Client: The site on this SCP2 domain-containing protein from an Actinomycetes bacterium mixes greasy side chains with acidic and basic ones. How does a nanobody cover the former without stranding the latter?

Target: MKLLSDEWLAFVSEQAAALPRSEGASLVMQHVVSGSPSGKVQCWVELRDGELVDLAVGKRADATCTITWTYEDALAALRGADLDVAFMRGRLKLDGDYRSFMYDLRPVFASPEGQALLAAVRSVTED

Starting nanobody: QVQLVETGGGLVQAGGSLRLSCVASGGTFSIYSMGWFRQAPGKERDFVAGIMWETGATYYQDSVKGRFTISRDNAKNTVYLQMNSLKPEDTAVYYCKAEIVYAGGRGELKDVWGRGTLVTVSS

Here is the predicted structure of the unmutated complex.
Amino acid sequence: MKLLSDEWLAFVSEQAAALPRSEGASLVMQHVVSGSPSGKVQCWVELRDGELVDLAVGKRADATCTITWTYEDALAALRGADLDVAFMRGRLKLDGDYRSFMYDLRPVFASPEGQALLAAVRSVTED
Amino acid sequence: QVQLVETGGGLVQAGGSLRLSCVASGGTFSIYSMGWFRQAPGKERDFVAGIMWETGATYYQDSVKGRFTISRDNAKNTVYLQMNSLKPEDTAVYYCKAEIVYAGGRGELKDVWGRGTLVTVSS
């Protein structure tokens, strides 16, 4: 599956059903991704206490955090590149509630369930 | 409004050491992170080291791990780069970068860059 394709997003949504509750990990994050095979792609993800509420292609007007990066950098992050390093290098730009993205989500993706989600998504994602 | 001022660059022999300092000042702000980048002649600007202000977590480019140490003084809004065992390939202009939030803003992170300080390592 290509990263950020409709089938990829559907797979992520399915896998995210296994995520445990993580109190405080609540946000609406807008992703702005440049340099994809289809050019610029926007998608949003809503989490409530670590659980997926919804996600879709497009722009969400009430997004609490906007994350701007390239398709290649998003692929690298999925493959295990350190987000703090990506941020420090200027490859990942944050606007709005950056703390919810950088700090509150960390326990979710550090959990065994979060790692299983990343591994499953990585296994189906094309370079 | 916030300005970053680097000091500590200069000429040093291979195997020597230098300590860079960068002070953030101007207005009312909080620091999310600070770090160092370098640009050698004909190369792109590249990450060297960074520190997350709240947690103190540090990050290094692989080529400088074990030789360079980043540290901070929270009270002075200052970041340091201790550079040991310097090599000719470390020759570059070193730039300080900070991610800051201005008081009274909407919580937006702003990139601020210093003017740079030249480090020359001769063999």

Consultant: We can weigh that edit by edit. Structures and binding changes alike are computed, coming from a model's assessment of each predicted interface rather than from measurement. Numbering runs sequentially along each chain, not by an antibody scheme. Edits are always in the binder, and the parent is the best design so far.

Client: Take Met52→Leu/Asp111→Ser. Met52 in CDR2 rests on target Met88, and Asp111 in CDR3 pairs with target Lys93.

Consultant: Predicted binding is essentially unchanged, so the parent stays. Leucine keeps the Met88 contact, while serine gives up the salt bridge, which may therefore be dispensable.

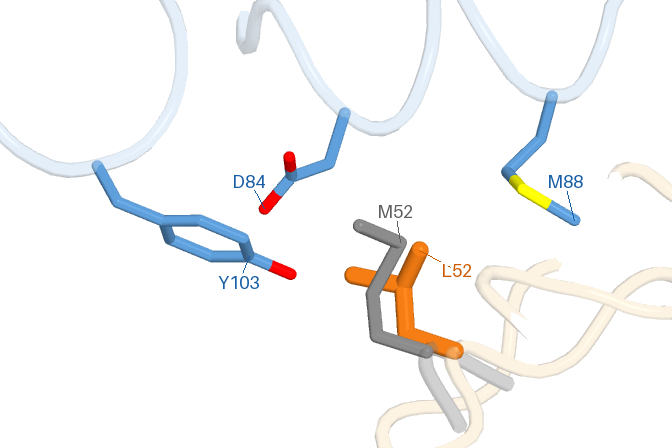
Met52→Leu beside target Asp84, Met88 and Tyr103, with the old side chain gray, the new one orange and target residues blue. These views use one predicted model apiece and draw its polar contacts as dashes; some don't hold up in repeat predictions, and the text doesn't count them.

Client: What about Gly50→Asn/Val101→Ile? Gly50 in CDR2 grazes target Met88, and Val101 in CDR3 meets target Tyr98.

Consultant: Predicted binding is much weaker, and the model finds no reliable placement for the nanobody. Crowding near Met88 is plausible, but either edit could be responsible.

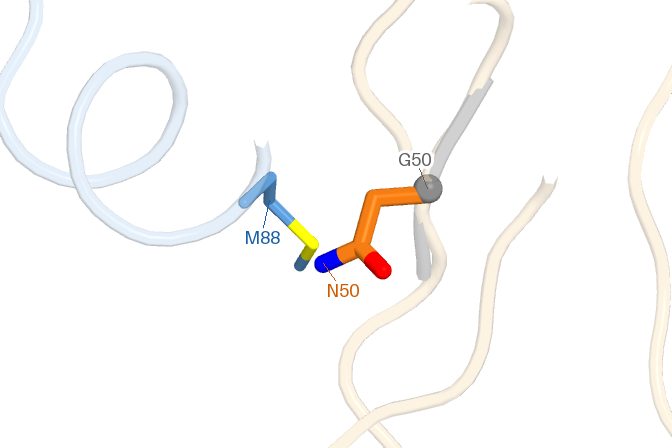
Gly50→Asn near target Met88, with the candidate overlaid on the parent's pose.

Client: And Lys97→Tyr/Glu99→Val in CDR3? Lys97 lightly touches target Phe87, Met88 and Gly90, while Glu99 lies against Phe87.

Consultant: This gives weaker predicted binding. The pose shifts, Tyr97 only skims Met88, Val99 finds no steady partner, and framework Phe37 leaves target Arg89. The bulky tyrosine may be displacing the binder.

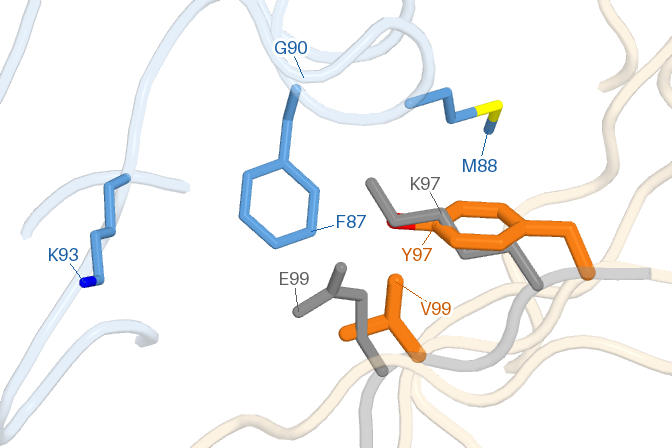
Lys97→Tyr/Glu99→Val with target Phe87, Met88, Gly90 and Lys93.

Client: Consider Tyr32→Phe/Met52→Phe. Tyr32 in CDR1 contacts target Phe87, Tyr98 and Tyr103; Met52 contacts Met88.

Consultant: Predicted binding is stronger, making this the parent. Phe32 keeps those neighbors and adds target Met102, while Phe52 spans target Asp84, Phe87, Met88 and Met102. Together the rings probably cover the hydrophobic patch more completely.

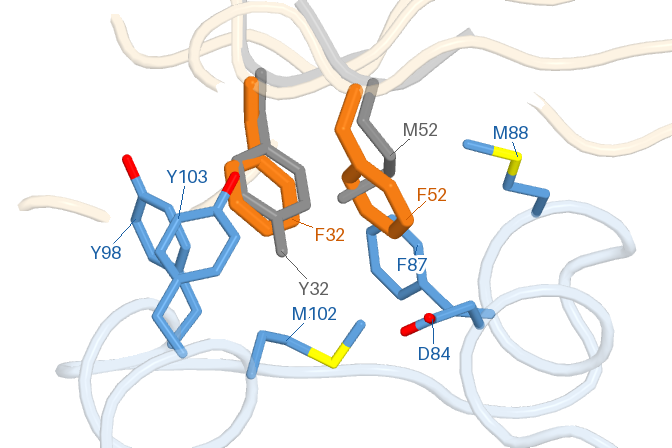
Tyr32→Phe/Met52→Phe among target Asp84, Phe87, Met88, Tyr98, Met102 and Tyr103.

Client: Then Phe52→Val/Tyr59→Asp? Phe52 has those contacts, and Tyr59 in CDR2 sits against target Asp84 and Val85, hydrogen-bonding to Asp84.

Consultant: No trustworthy pose emerges, and predicted binding is far weaker. Valine would cover less surface, and aspartate would put negative charge near Asp84; both could hurt.

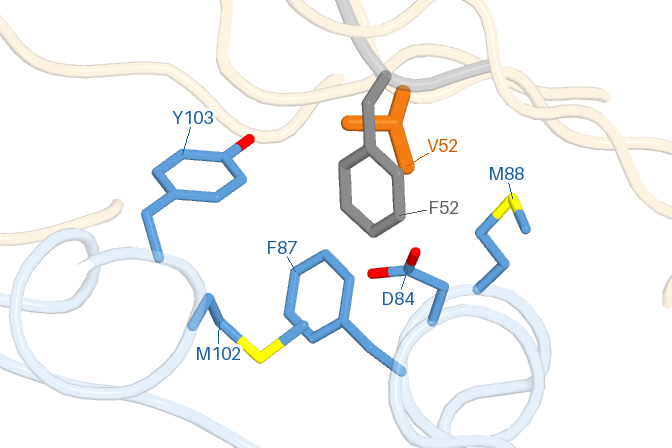
Phe52→Val with target Asp84, Phe87, Met88, Met102 and Tyr103.

Client: How about Ser33→Asn/Ala57→Arg? Ser33 in CDR1 touches target Met88; Ala57 in CDR2 has no steady partner.

Consultant: Predicted binding becomes much stronger, and this is the new parent. Arg57 forms a salt bridge with target Asp84 and lies against target Arg106 despite their like charges. Asn33 only brushes Phe87 and Met88, and Tyr59 loses its hydrogen bond. The new charge pair is the likeliest explanation, though it is not isolated.

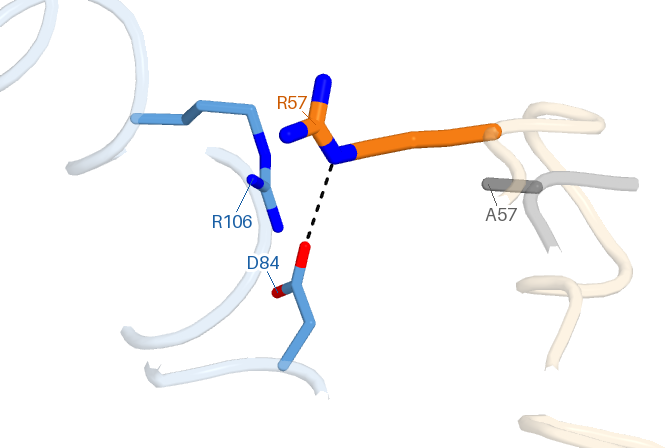
Ala57→Arg with target Asp84 and Arg106.

Client: Try Phe32→Ile/Asn33→Met/Thr55→Trp/Leu109→Glu. Phe32 and Asn33 sit as described, Thr55 in CDR2 meets target Tyr103, and Leu109 in CDR3 meets target Tyr98.

Consultant: Binding is predicted to be weaker. Met33 settles on target Phe87 and Met88, Trp55 reaches target Arg106, and Glu109 pairs with target Lys93 and hydrogen-bonds along the neighboring strand. However, Ile32 and Phe52 both lose Tyr103. The added polar contacts may not repay the lost aromatic packing.

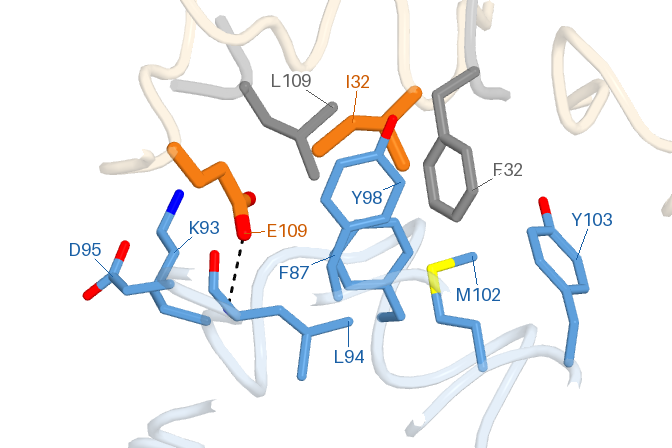
Phe32→Ile/Leu109→Glu with target Phe87, Lys93, Leu94, Asp95, Tyr98, Met102 and Tyr103.

Client: What of Gly50→Ile/Phe52→Tyr/Glu99→Ala/Gly107→Tyr? The glycines skim target Met88 and Tyr98 respectively. Phe52 now contacts target Asp84, Phe87, Met102 and Tyr103, and Glu99 contacts Phe87.

Consultant: Much weaker binding is predicted. Ile50 presses on Asp84 and Met88, Tyr52 hydrogen-bonds to Asp84, Ala99 keeps Phe87, and Tyr107 meets target Gly96. Meanwhile, binder Phe47 loses Met88 and binder Glu54 loses Tyr103, so the extra bulk may disturb the fit.

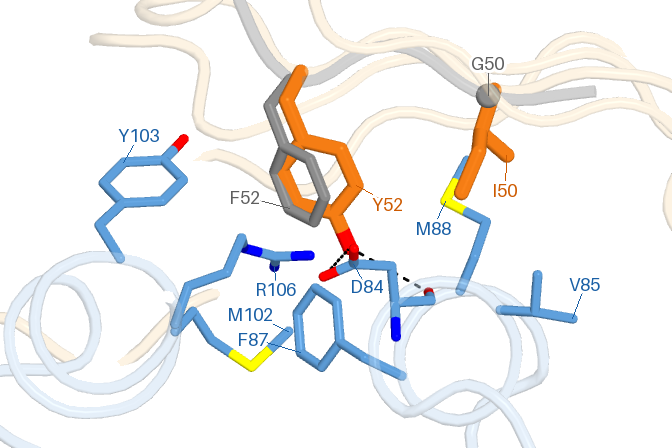
Phe52→Tyr/Gly50→Ile with target Asp84, Val85, Phe87, Met88, Met102, Tyr103 and Arg106.

Client: And Arg57→Ser/Lys97→Ile? Arg57 pairs with target Asp84, and Lys97 hydrogen-bonds to the backbone of target Met88.

Consultant: That leaves predicted binding far weaker. Ser57 scarcely reaches target Arg106, and Ile97 touches Met88 but cannot donate a side-chain hydrogen bond. Losing both polar anchors is the probable cause.

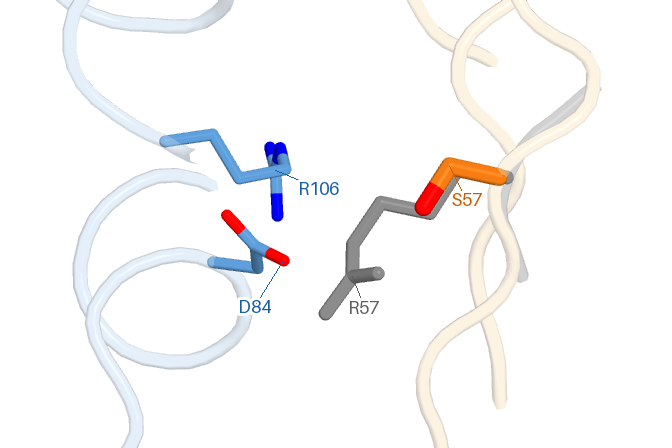
Arg57→Ser with target Asp84 and Arg106.

Client: Take Gly35→Ala/Tyr59→Phe. Gly35 in CDR1 grazes target Met88; Tyr59 lies over target Asp84, Val85 and Met88.

Consultant: Predicted binding is much weaker. Phe59 keeps the same neighbors and Ala35 has no steady partner, yet framework Asp46 loses its salt bridge to target Arg89. The added methyl or missing hydroxyl could alter the seating, but the contacts don't settle it.

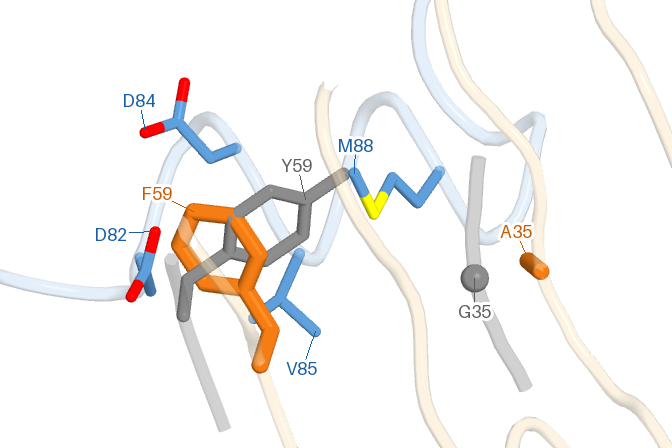
Tyr59→Phe/Gly35→Ala with target Asp82, Asp84, Val85 and Met88.

Client: What about Tyr59→His/Leu109→Asp, starting from that same tyrosine and the leucine on target Tyr98?

Consultant: The prediction is for much weaker binding. His59 keeps its neighbors and hydrogen-bonds to target Asp84, while Asp109 trades Tyr98 for a hydrogen bond to the backbone of target Leu94. As with glutamate at 109, polar bonding seems a poor substitute for hydrophobic cover, though histidine may share the blame.

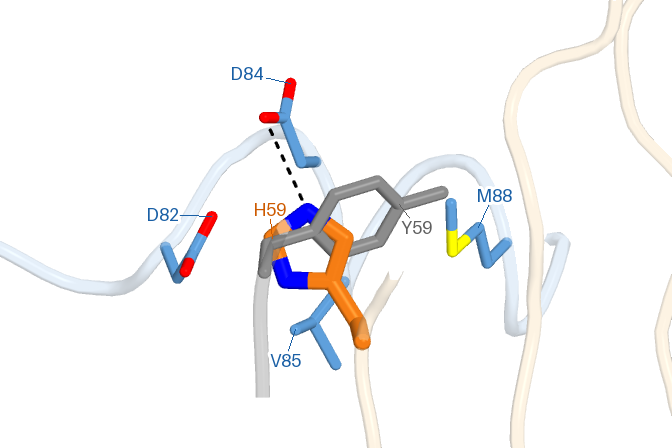
Tyr59→His with target Asp82, Asp84, Val85 and Met88.

Client: Consider Glu99→Val/Val101→Pro/Arg106→Pro/Glu108→Leu, all in CDR3. Glu99 contacts target Phe87, Val101 skims target Tyr98, and the other two lack steady partners.

Consultant: Stronger predicted binding makes this the parent. Val99 contacts target Phe87 and Met88, Leu108 rests on target Asp95, and binder Gly107 gains a backbone hydrogen bond with target Gly96. The prolines barely reach the target but may stiffen the loop. Valine at 99 evidently can fit, which points toward Tyr97 as the earlier problem.

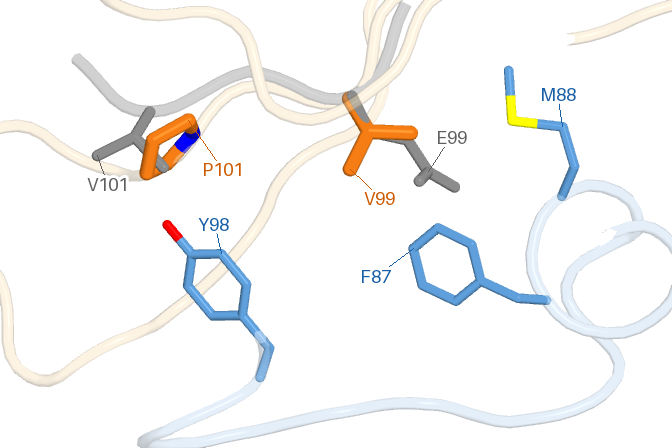
Glu99→Val/Val101→Pro with target Phe87, Met88 and Tyr98.

Client: Then Asn33→Ala/Thr55→Ser? Asn33 now sits against target Phe87 and Met88, and Thr55 against target Tyr103.

Consultant: Predicted binding hardly moves, and the parent stays. Both smaller residues touch their partners only lightly, suggesting that these contacts contribute little and that Arg57 mattered more than Asn33 earlier.

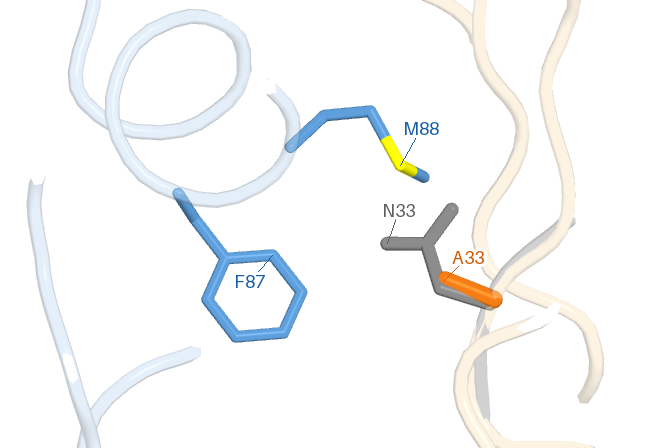
Asn33→Ala with target Phe87 and Met88.

Client: And Phe32→Trp/Asn33→Trp? Phe32 contacts target Phe87, Tyr98, Met102 and Tyr103, with Asn33 alongside on Phe87 and Met88.

Consultant: Here predicted binding is far weaker. Trp32 reaches target Leu94 and hydrogen-bonds to Tyr103, and Trp33 keeps both partners. But binder Phe37, Phe47 and Phe52 each lose a contact, so adjacent tryptophans may be too bulky.

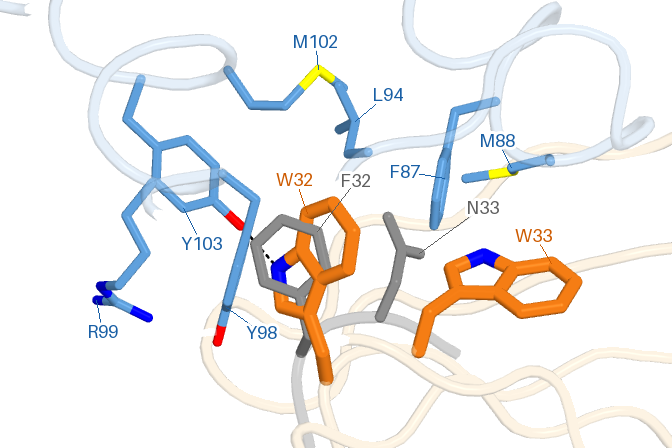
Phe32→Trp/Asn33→Trp with target Phe87, Met88, Leu94, Tyr98, Arg99, Met102 and Tyr103.

Client: How about Asn33→Ala/Arg57→Ser/Pro101→Val/Gly107→Asn? Their respective target contacts are Phe87 and Met88, Asp84 and Arg106, a graze of Tyr98, and the Gly96 backbone.

Consultant: Binding comes out much weaker in the prediction. Val101 and Asn107 both meet Tyr98, Asn107 adds a hydrogen bond to Gly96, and Ala33 keeps Met88, but Ser57 has no partner. Since Ala33 was tolerated before, the lost salt bridge is the main suspect.

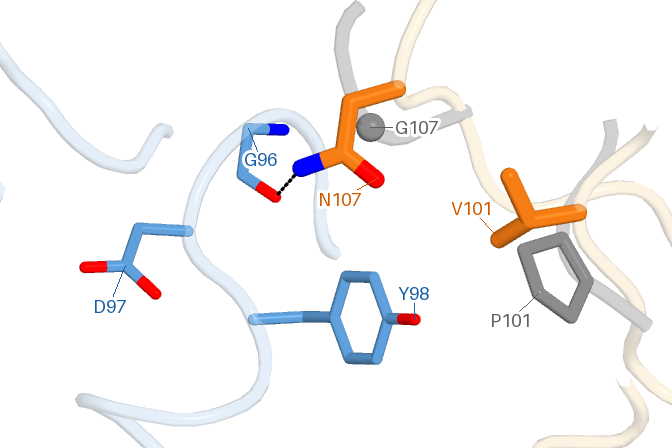
Gly107→Asn/Pro101→Val with target Gly96, Asp97 and Tyr98.

Client: What of Phe32→Val/Leu108→His? Phe32 holds its hydrophobic cluster, and Leu108 rests on target Asp95.

Consultant: Predicted binding is weaker. His108 hydrogen-bonds to Asp95, but Val32 loses target Phe87 and Tyr103, keeping only Tyr98 and Met102. Like isoleucine, valine seems too small to replace the ring.

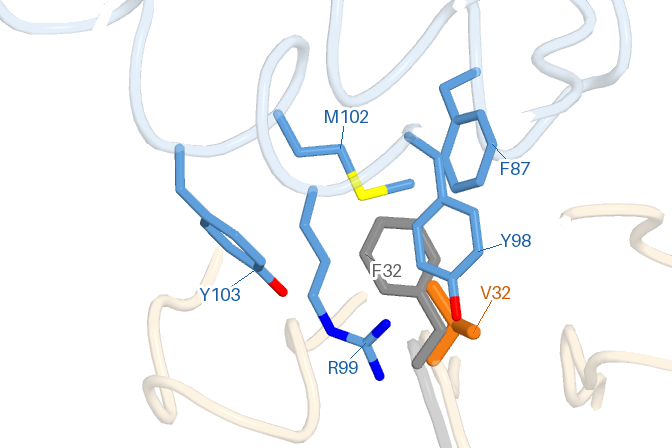
Phe32→Val with target Phe87, Tyr98, Arg99, Met102 and Tyr103.

Client: Which design comes out best overall?

Consultant: The one carrying Tyr32→Phe/Ser33→Asn/Met52→Phe/Ala57→Arg/Glu99→Val/Val101→Pro/Arg106→Pro/Glu108→Leu. Its predicted binding is much stronger than the starting nanobody's, with a confidently modelled interface.

Final sequence: QVQLVETGGGLVQAGGSLRLSCVASGGTFSIFNMGWFRQAPGKERDFVAGIFWETGRTYYQDSVKGRFTISRDNAKNTVYLQMNSLKPEDTAVYYCKAVIPYAGGPGLLKDVWGRGTLVTVSS

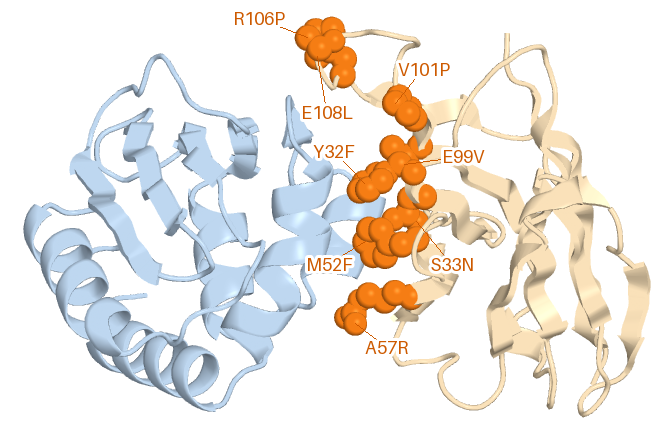
The whole final complex, with the target pale blue, the binder pale orange and side chains that differ from the start as orange spheres.

Client: So what does this target want?

Consultant: The predictions favor hydrophobic cover over target Phe87, Met88, Tyr98, Met102 and Tyr103: phenylalanines at binder positions 32 and 52, supported by Phe37, Phe47, Tyr59, Val99 and Leu109. Around that patch they favor matched polar partners, with binder Arg57 on target Asp84, Asp46 on Arg89, Glu54 on Arg99, and Lys97 and Gly107 bonding to the target's backbone.

Binder positions 33 and 55 tolerate small residues. Although the edits come in groups, the predictions argue against enlarging Gly35, Gly50 or Gly107, shrinking Phe32, placing tryptophans at 32 and 33, replacing Arg57, Tyr59 or Lys97, and putting an acid at 109.